# Side-chain changes in an antibody Fv against HPr

The site on the phosphocarrier protein HPr from Bacillota posed a problem of mixed chemistry. Its helices presented leucine and phenylalanine side chains alongside arginine, lysine and aspartate, with exposed loop backbone nearby. A binder covering such a surface has to displace water from oily and charged groups at once.

Target sequence: MEKVTVTVVNAVGLHARPASLLTKLVKGFECDIEVYKNGNDNKRHQPKSILSIMALGAVQGDKLTFEAKGKDEKEAIKAIEDFVRNGCGE

Starting antibody Fv: VH: QVQLVQSGAEVKKPGASVKVSCKASGYPFAFFFIHWVRQAPGQGLEWMGRIFPFDGRTKYAPRLQDRVTMTRDTSTSTVYMELSSLRSEDTAVYYCARVDYGTLGYWGQGTTVTVSS VL: DVVMTQSPLSLPVTLGQPASISCKSSQSLVNNMGLNALNWFQQRPGQSPRRLIYWASNRDSGVPDRFSGSGSGTDFTLKISRVEAEDVGVYYCMQHLQSPLTFGQGTRLEIK

The predicted pose of the binder on its target:
Amino acid sequence: MEKVTVTVVNAVGLHARPASLLTKLVKGFECDIEVYKNGNDNKRHQPKSILSIMALGAVQGDKLTFEAKGKDEKEAIKAIEDFVRNGCGE
Amino acid sequence: QVQLVQSGAEVKKPGASVKVSCKASGYPFAFFFIHWVRQAPGQGLEWMGRIFPFDGRTKYAPRLQDRVTMTRDTSTSTVYMELSSLRSEDTAVYYCARVDYGTLGYWGQGTTVTVSS
Amino acid sequence: DVVMTQSPLSLPVTLGQPASISCKSSQSLVNNMGLNALNWFQQRPGQSPRRLIYWASNRDSGVPDRFSGSGSGTDFTLKISRVEAEDVGVYYCMQHLQSPLTFGQGTRLEIK
Repeated sequence: MEKVTVTVVNAVGLHARPASLLTKLVKGFECDIEVYKNGNDNKRHQPKSILSIMALGAVQGDKLTFEAKGKDEKEAIKAIEDFVRNGCGE
Repeated sequence: QVQLVQSGAEVKKPGASVKVSCKASGYPFAFFFIHWVRQAPGQGLEWMGRIFPFDGRTKYAPRLQDRVTMTRDTSTSTVYMELSSLRSEDTAVYYCARVDYGTLGYWGQGTTVTVSS
Repeated sequence: DVVMTQSPLSLPVTLGQPASISCKSSQSLVNNMGLNALNWFQQRPGQSPRRLIYWASNRDSGVPDRFSGSGSGTDFTLKISRVEAEDVGVYYCMQHLQSPLTFGQGTRLEIK
């Protein structure tokens, strides 16, 4: 299992377009991925689902923790960290 | 590992156009901005613009926006920079670079473009 | 455009001695999250630029710890605690707060 915590830096947060891009990125990986925000690990979301990511409600400054489990878990976590810390395509 | 490999050197006449390619590998190509930066001989660095490969949207330096076009081909993980109406002052090394931490963390090897009459 | 001004433009240094390069911006580089959108690059002779420092003070992976960045707002400094022969090259600061991205003029570091 691989894990990373990364801060949302883009002004709009994980709304429609950034959420759609994140979902498309993570769907390229085979591993199981979950995300939660601001340390609330009891309320987990599925980044491979755009509806789940939209429901996460992440805004600028939120800290997101992604957990990945599977054969490509390291590649997935690295790609997600890079994507989010670079502004989710914004 | 992130790699950016650029096309070879070009020699052009004034008034012509040049199209430089940058082939990316080692990361999810579509999801990260690629920037172009040039350096005239003995001079500093000049930012030319950027492209987001997923949808092809661009932002260009205002000084160049009338002459520069950036495009991509997602099937080959390649971005292109085309500069038209070339002048002698466009003689430079042209670099592509990928964002990392919001800024230019990975650089291509550079492509020398010489504009001579 | 944000103007980036480096000093000195030429910096001869004796091996093993410290070096300091100043970078000043025409406006504050602090973003909405309180981060300074300022990077430092090294360009060795005949090579592509290499990022040394991002967000004013964070050392890039593989960069020796003799390099450090500091400053905030409009005034930034790159320091090399002990200059080595491999440090010869041109050093650039760059702002990425707003478009167009702009670089300082460069500081040529040479061993005297």

Every structure and binding outcome described here was computed rather than measured. Binder residues carry the prefix H: for the heavy chain or L: for the light chain, and residues without a prefix belong to HPr. Numbering is sequential along each chain, not by an antibody scheme. Each round was compared with the parent sequence, meaning the best design up to that point.

## Round 1: H:Arg98→Tyr

The short version for H:Arg98→Tyr was no predicted change in binding. This CDR-H3 arginine only grazed Asp82 in the starting model, and the tyrosine only grazed Asn86. Elsewhere, L:Met33 picked up a contact with Thr7. Trading one marginal contact for another apparently counted for little, and the parent sequence was retained.

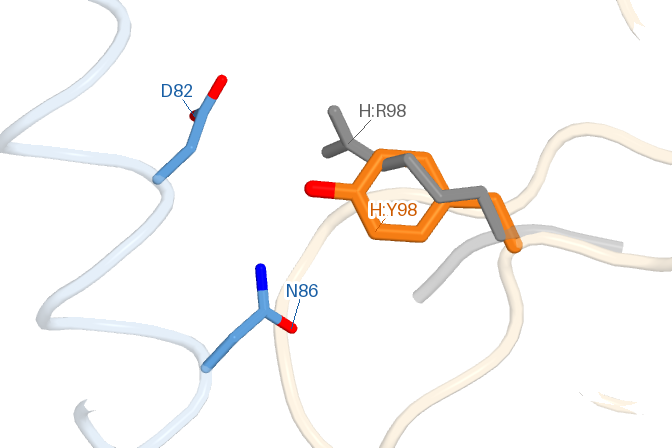
H:Arg98→Tyr, with the old side chain in gray, the new one in orange, and target residues Asp82 and Asn86 in blue. In every panel, a dashed line is a polar contact in that particular model; the description keeps to bonds found in a majority of the models.

## Round 2: H:Thr103→Ser

The change was H:Thr103→Ser, and the binder's modelled hold on the target became tighter. Neither residue at this CDR-H3 position made a stable contact with HPr, so direct contacts did not explain the gain. Removing threonine's methyl group while keeping a hydroxyl may have let the loop settle differently. The mutation was carried forward.

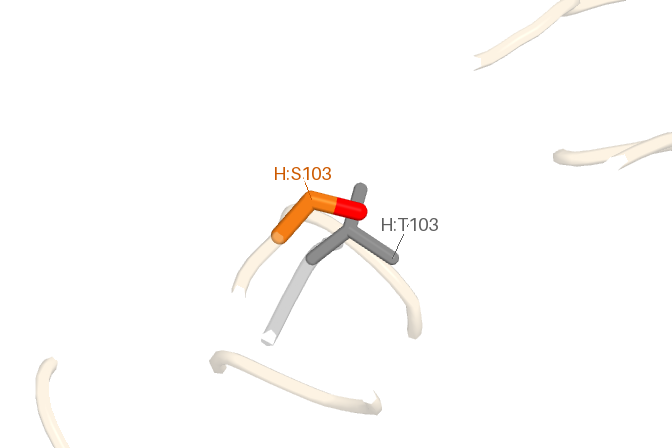
H:Thr103→Ser, with no target residue near enough to be drawn.

## Round 3: L:Asn32→Ser

Given L:Asn32→Ser, binding was expected to be essentially unaltered. The CDR-L1 asparagine had brushed Gln60, in a target loop, whereas serine formed a hydrogen bond to it. Such a bond may do little more than replace those both partners made with water. The serine was not kept.

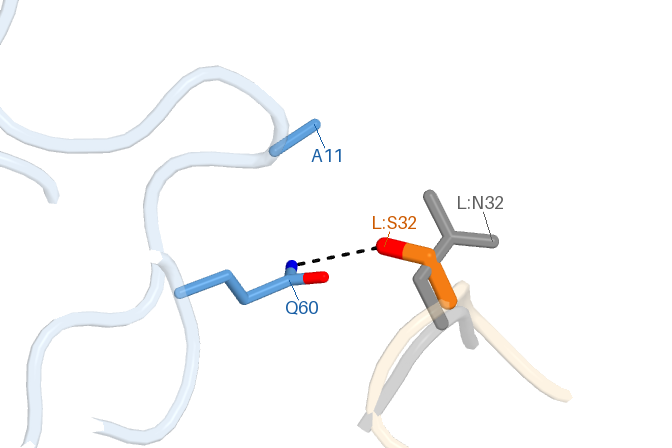
L:Asn32→Ser beside target residues Ala11 and Gln60.

## Round 4: H:Tyr106→Asn

The H:Tyr106→Asn variant was predicted to bind far more loosely than the parent sequence. The tyrosine, at the end of CDR-H3, had only a glancing contact with Arg85, and asparagine had no lasting contact at all. The larger losses lay elsewhere: the H:Arg98 salt bridge to Asp82, by now present in the parent sequence, the H:Asp100 salt bridge to Arg85, and the H:Tyr101 hydrogen bond to Arg85. The ring probably braced the loop so that these residues could reach the target helix. Tyrosine stayed.

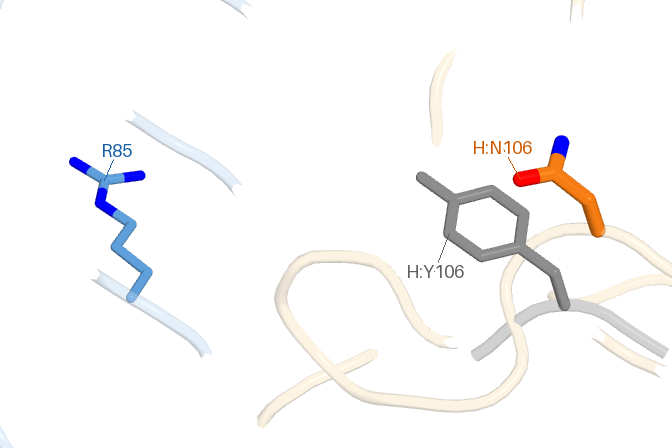
H:Tyr106→Asn beside target residue Arg85.

## Round 5: L:Met33→Ser

Predicted affinity went down with L:Met33→Ser. The CDR-L1 methionine had rested against Gln60 and Gly61, while the short, polar serine just reached Val8 and Gln60. The H:Asp100 salt bridge to Arg85 also disappeared. A long, flexible side chain seemed better able to span the gap to this part of HPr, and the mutation was dropped.

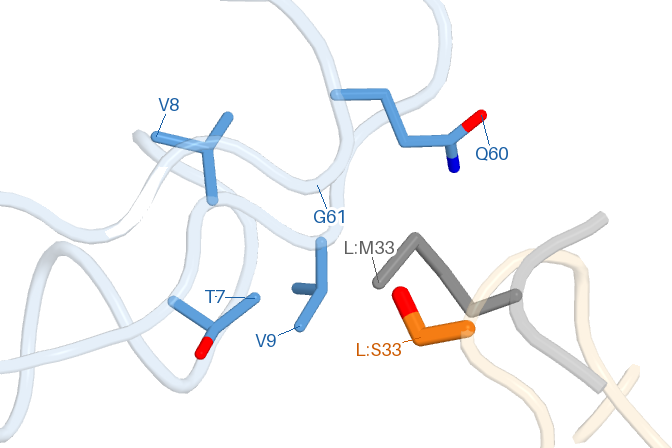
L:Met33→Ser with target residues Thr7, Val8, Val9, Gln60 and Gly61.

## Round 6: H:Phe32→Trp

In short, H:Phe32→Trp gave much worse predicted binding. The CDR-H1 phenylalanine had lain against Asp82 and Phe83. Tryptophan kept both contacts, added Leu25, Ala79 and Asn86, and hydrogen-bonded to the backbone and side chain of Asp82. These additions did not account for the result. The larger ring may have crowded the helices, touching more residues while fitting them less well. The parent sequence stood.

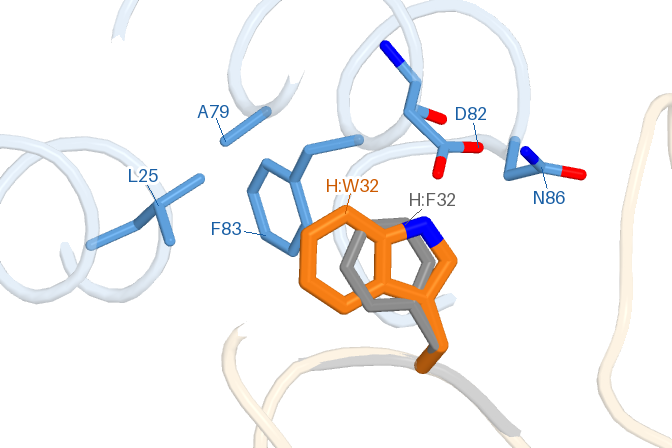
H:Phe32→Trp among target residues Leu25, Ala79, Asp82, Phe83 and Asn86.

## Round 7: H:Arg98→Leu

The effect of H:Arg98→Leu was a far looser modelled hold on the target. Leucine could not replace the salt bridge to Asp82 and found no stable partner of its own. H:Asp100 also lost its salt bridge to Arg85 and its backbone hydrogen bond to Asn86, and H:Tyr101 lost its hydrogen bond to Arg85.

Arginine appeared to help organize this polar network. Tyrosine had been tolerated here in round 1, perhaps because that earlier parent had no Asp82 salt bridge to lose, or because a ring supported the loop better than leucine did. Arginine was retained.

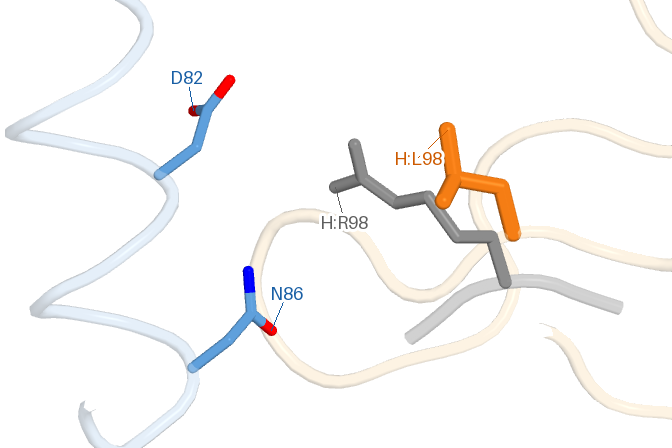
H:Arg98→Leu with target residues Asp82 and Asn86.

## Round 8: H:Gly102→Met

With H:Gly102→Met, binding was expected to improve. Glycine at this CDR-H3 position had offered only a backbone hydrogen bond to Asn86. Methionine preserved that bond and laid its side chain against Val9 and Asn86. It probably filled vacant space with a flexible, nonpolar group suited to the valine. The mutation joined H:Thr103→Ser in the parent sequence.

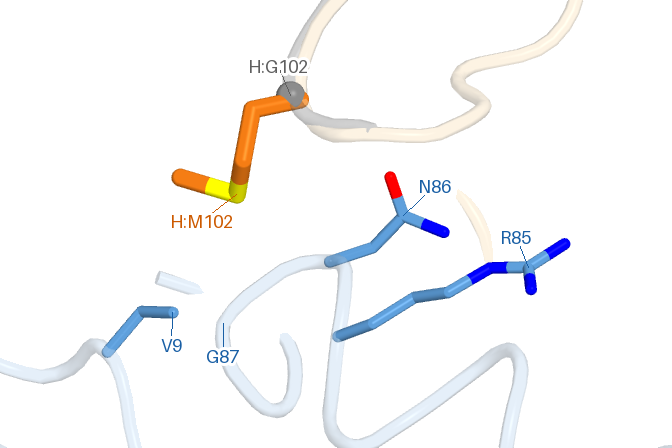
H:Gly102→Met with target residues Val9, Arg85, Asn86 and Gly87.

## Round 9: H:Phe52→Glu

The H:Phe52→Glu variant was computed to be a looser binder than the parent sequence. In CDR-H2, the ring's packing against Leu21 and Gly89 gave way to a salt bridge with Arg17. H:Arg57 lost its hydrogen bond to the Gly89 backbone and leaned on Arg17, while H:Met102 gained contact with Gly87. The new charge pair apparently did not repay the lost nonpolar cover and hydrogen bond, and phenylalanine stayed.

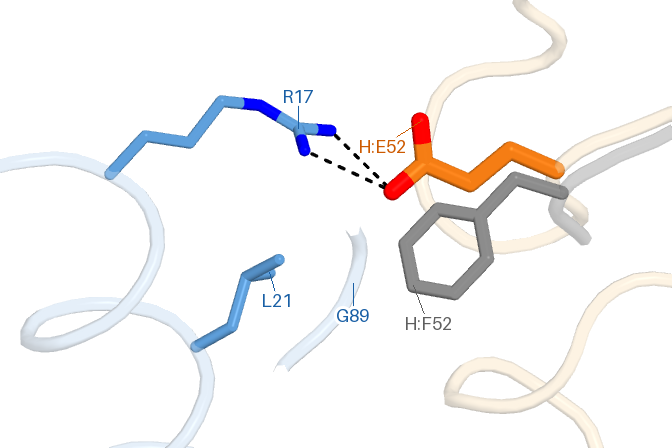
H:Phe52→Glu with target residues Arg17, Leu21 and Gly89.

## Round 10: H:Asp55→Gly

Predicted affinity stayed flat with H:Asp55→Gly. The CDR-H2 aspartate had formed a salt bridge with Arg17, and glycine made no persistent contact in its place. Together with round 9, this suggested that pairing with Arg17 was worth little, possibly because water competed well for the charges. The parent sequence kept its aspartate.

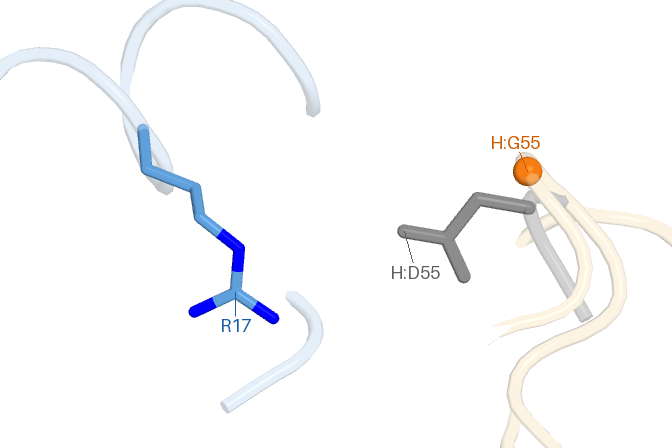
H:Asp55→Gly beside target residue Arg17.

## Round 11: H:Phe31→Val

The short version for H:Phe31→Val was far worse predicted binding. This CDR-H1 ring had reached across Lys24, Leu25 and Phe83, touching two target helices. Valine retained only Phe83, and a new contact between H:Met102 and Gly87 did not compensate. Being hydrophobic seemed insufficient here without the ring's reach and broad face. The mutation was discarded.

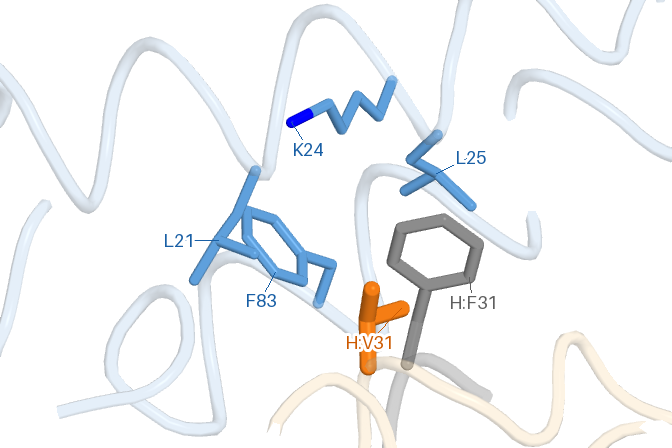
H:Phe31→Val with target residues Leu21, Lys24, Leu25 and Phe83.

## Round 12: H:Phe31→Asp

The change was H:Phe31→Asp, and the modelled hold on HPr was much looser. The variant could not be placed reliably on the target, so there were no trustworthy contacts to compare with the ring's packing on Lys24, Leu25 and Phe83. Aspartate presumably shared valine's lack of reach and added the cost of a charge against a largely nonpolar patch, despite the nearby lysine. Phenylalanine again remained.

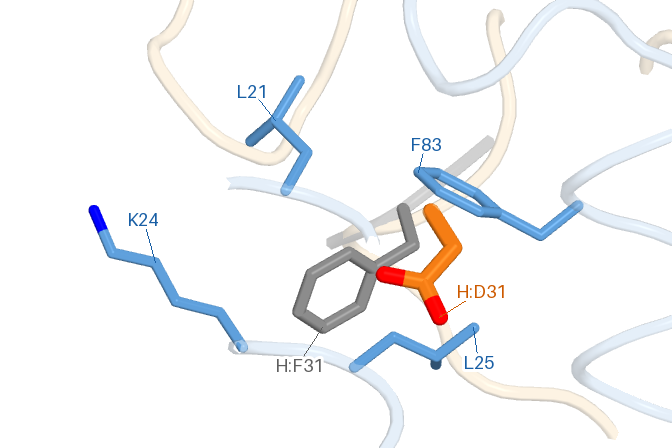
H:Phe31→Asp, with the variant laid onto the earlier design's pose beside target residues Leu21, Lys24, Leu25 and Phe83.

## Round 13: H:Met102→Arg

Given H:Met102→Arg, binding was expected to be greatly diminished. Methionine's packing against Val9 and Asn86 vanished, along with the backbone hydrogen bond to Asn86, and arginine held no stable contact. Both side chains are long and flexible, so length alone could not explain methionine's advantage over glycine. The bulky, charged tip was probably hard to accommodate near Val9 and Arg85. Methionine was kept.

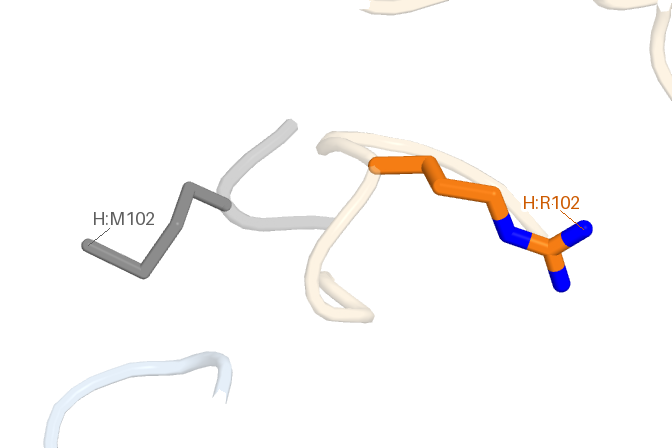
H:Met102→Arg, with the old binder laid onto the new pose and no target residue close enough to be drawn.

## Round 14: H:Tyr101→Trp

The H:Tyr101→Trp variant was predicted to bind on par with the parent sequence. Tryptophan gave up this CDR-H3 tyrosine's hydrogen bond to Arg85, but still lay against that arginine and kept the backbone hydrogen bond to Asn86. The aromatic face and backbone therefore seemed to matter more than the hydroxyl. The mutation was not carried forward.

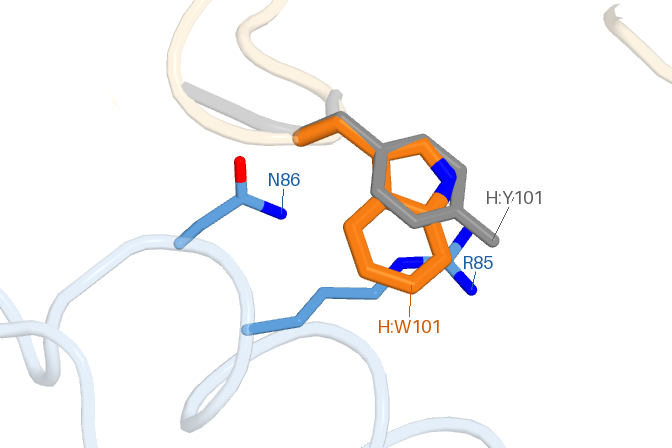
H:Tyr101→Trp with target residues Arg85 and Asn86.

## Round 15: H:Phe32→Leu

Predicted affinity went up with H:Phe32→Leu. In CDR-H1, leucine kept the contact with Asp82 and exchanged Phe83 for Asn86. Leucine thus ranked above phenylalanine, which had ranked far above tryptophan, an order consistent with limited room against this helix. The mutation entered the parent sequence.

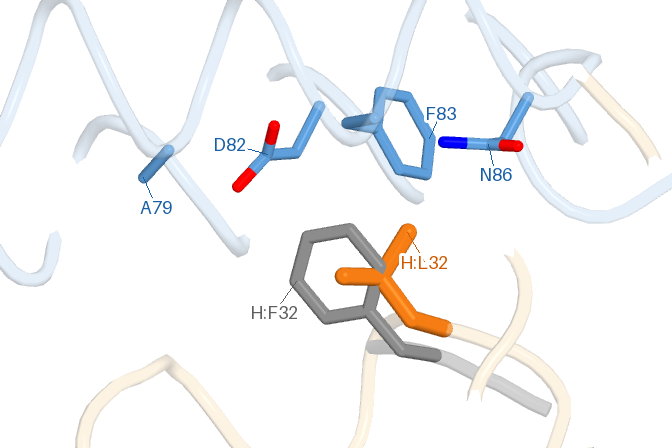
H:Phe32→Leu with target residues Ala79, Asp82, Phe83 and Asn86.

## H:Phe32→Leu/H:Gly102→Met/H:Thr103→Ser

The best design overall combined these three mutations. It was predicted to bind far better than the starting Fv, and its interface was modelled with confidence.

Final sequence: VH: QVQLVQSGAEVKKPGASVKVSCKASGYPFAFLFIHWVRQAPGQGLEWMGRIFPFDGRTKYAPRLQDRVTMTRDTSTSTVYMELSSLRSEDTAVYYCARVDYMSLGYWGQGTTVTVSS VL: DVVMTQSPLSLPVTLGQPASISCKSSQSLVNNMGLNALNWFQQRPGQSPRRLIYWASNRDSGVPDRFSGSGSGTDFTLKISRVEAEDVGVYYCMQHLQSPLTFGQGTRLEIK

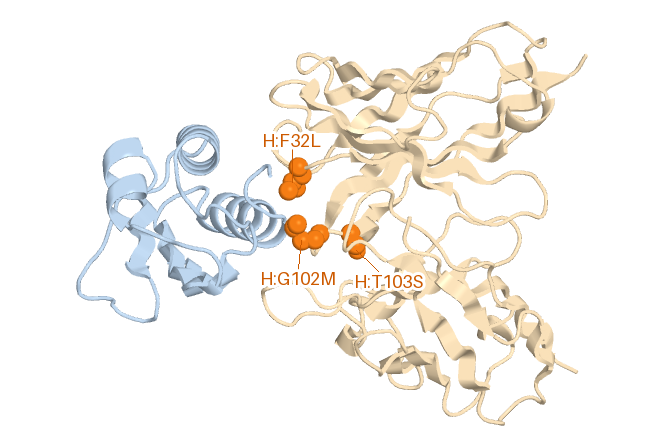
The whole final complex, with HPr in pale blue, the binder in pale orange, and side chains that differ from the start as orange spheres.

## What the predictions favored against HPr

The heavy chain carried most of the interface. Over the nonpolar surface of Leu21, Leu25 and Phe83, the predictions favored the aromatic rings of H:Phe31 and H:Phe52, while the smaller H:Leu32 suited the space beside Asp82. H:Pro28, H:Phe33 and H:Phe54 also packed against HPr but were never varied. Near Val9 and Gln60, the preference was for long, uncharged side chains, as in H:Met102 and L:Met33.

Along Asp82, Arg85 and Asn86, the predictions favored an intact CDR-H3 network, with salt bridges from H:Arg98 and H:Asp100, either tyrosine or tryptophan at H:101, and backbone hydrogen bonds to Asn86. H:Ser103 and H:Tyr106 were preferred despite little or no target contact, probably through their effect on loop shape. A polar contact gained at L:32 or lost at H:55 made little difference.

The changes to avoid, according to the predictions, were extra bulk at H:32, small side chains at H:31 or L:33, charged replacements at H:31, H:52 or H:102, and substitutions that disrupted the CDR-H3 salt bridges.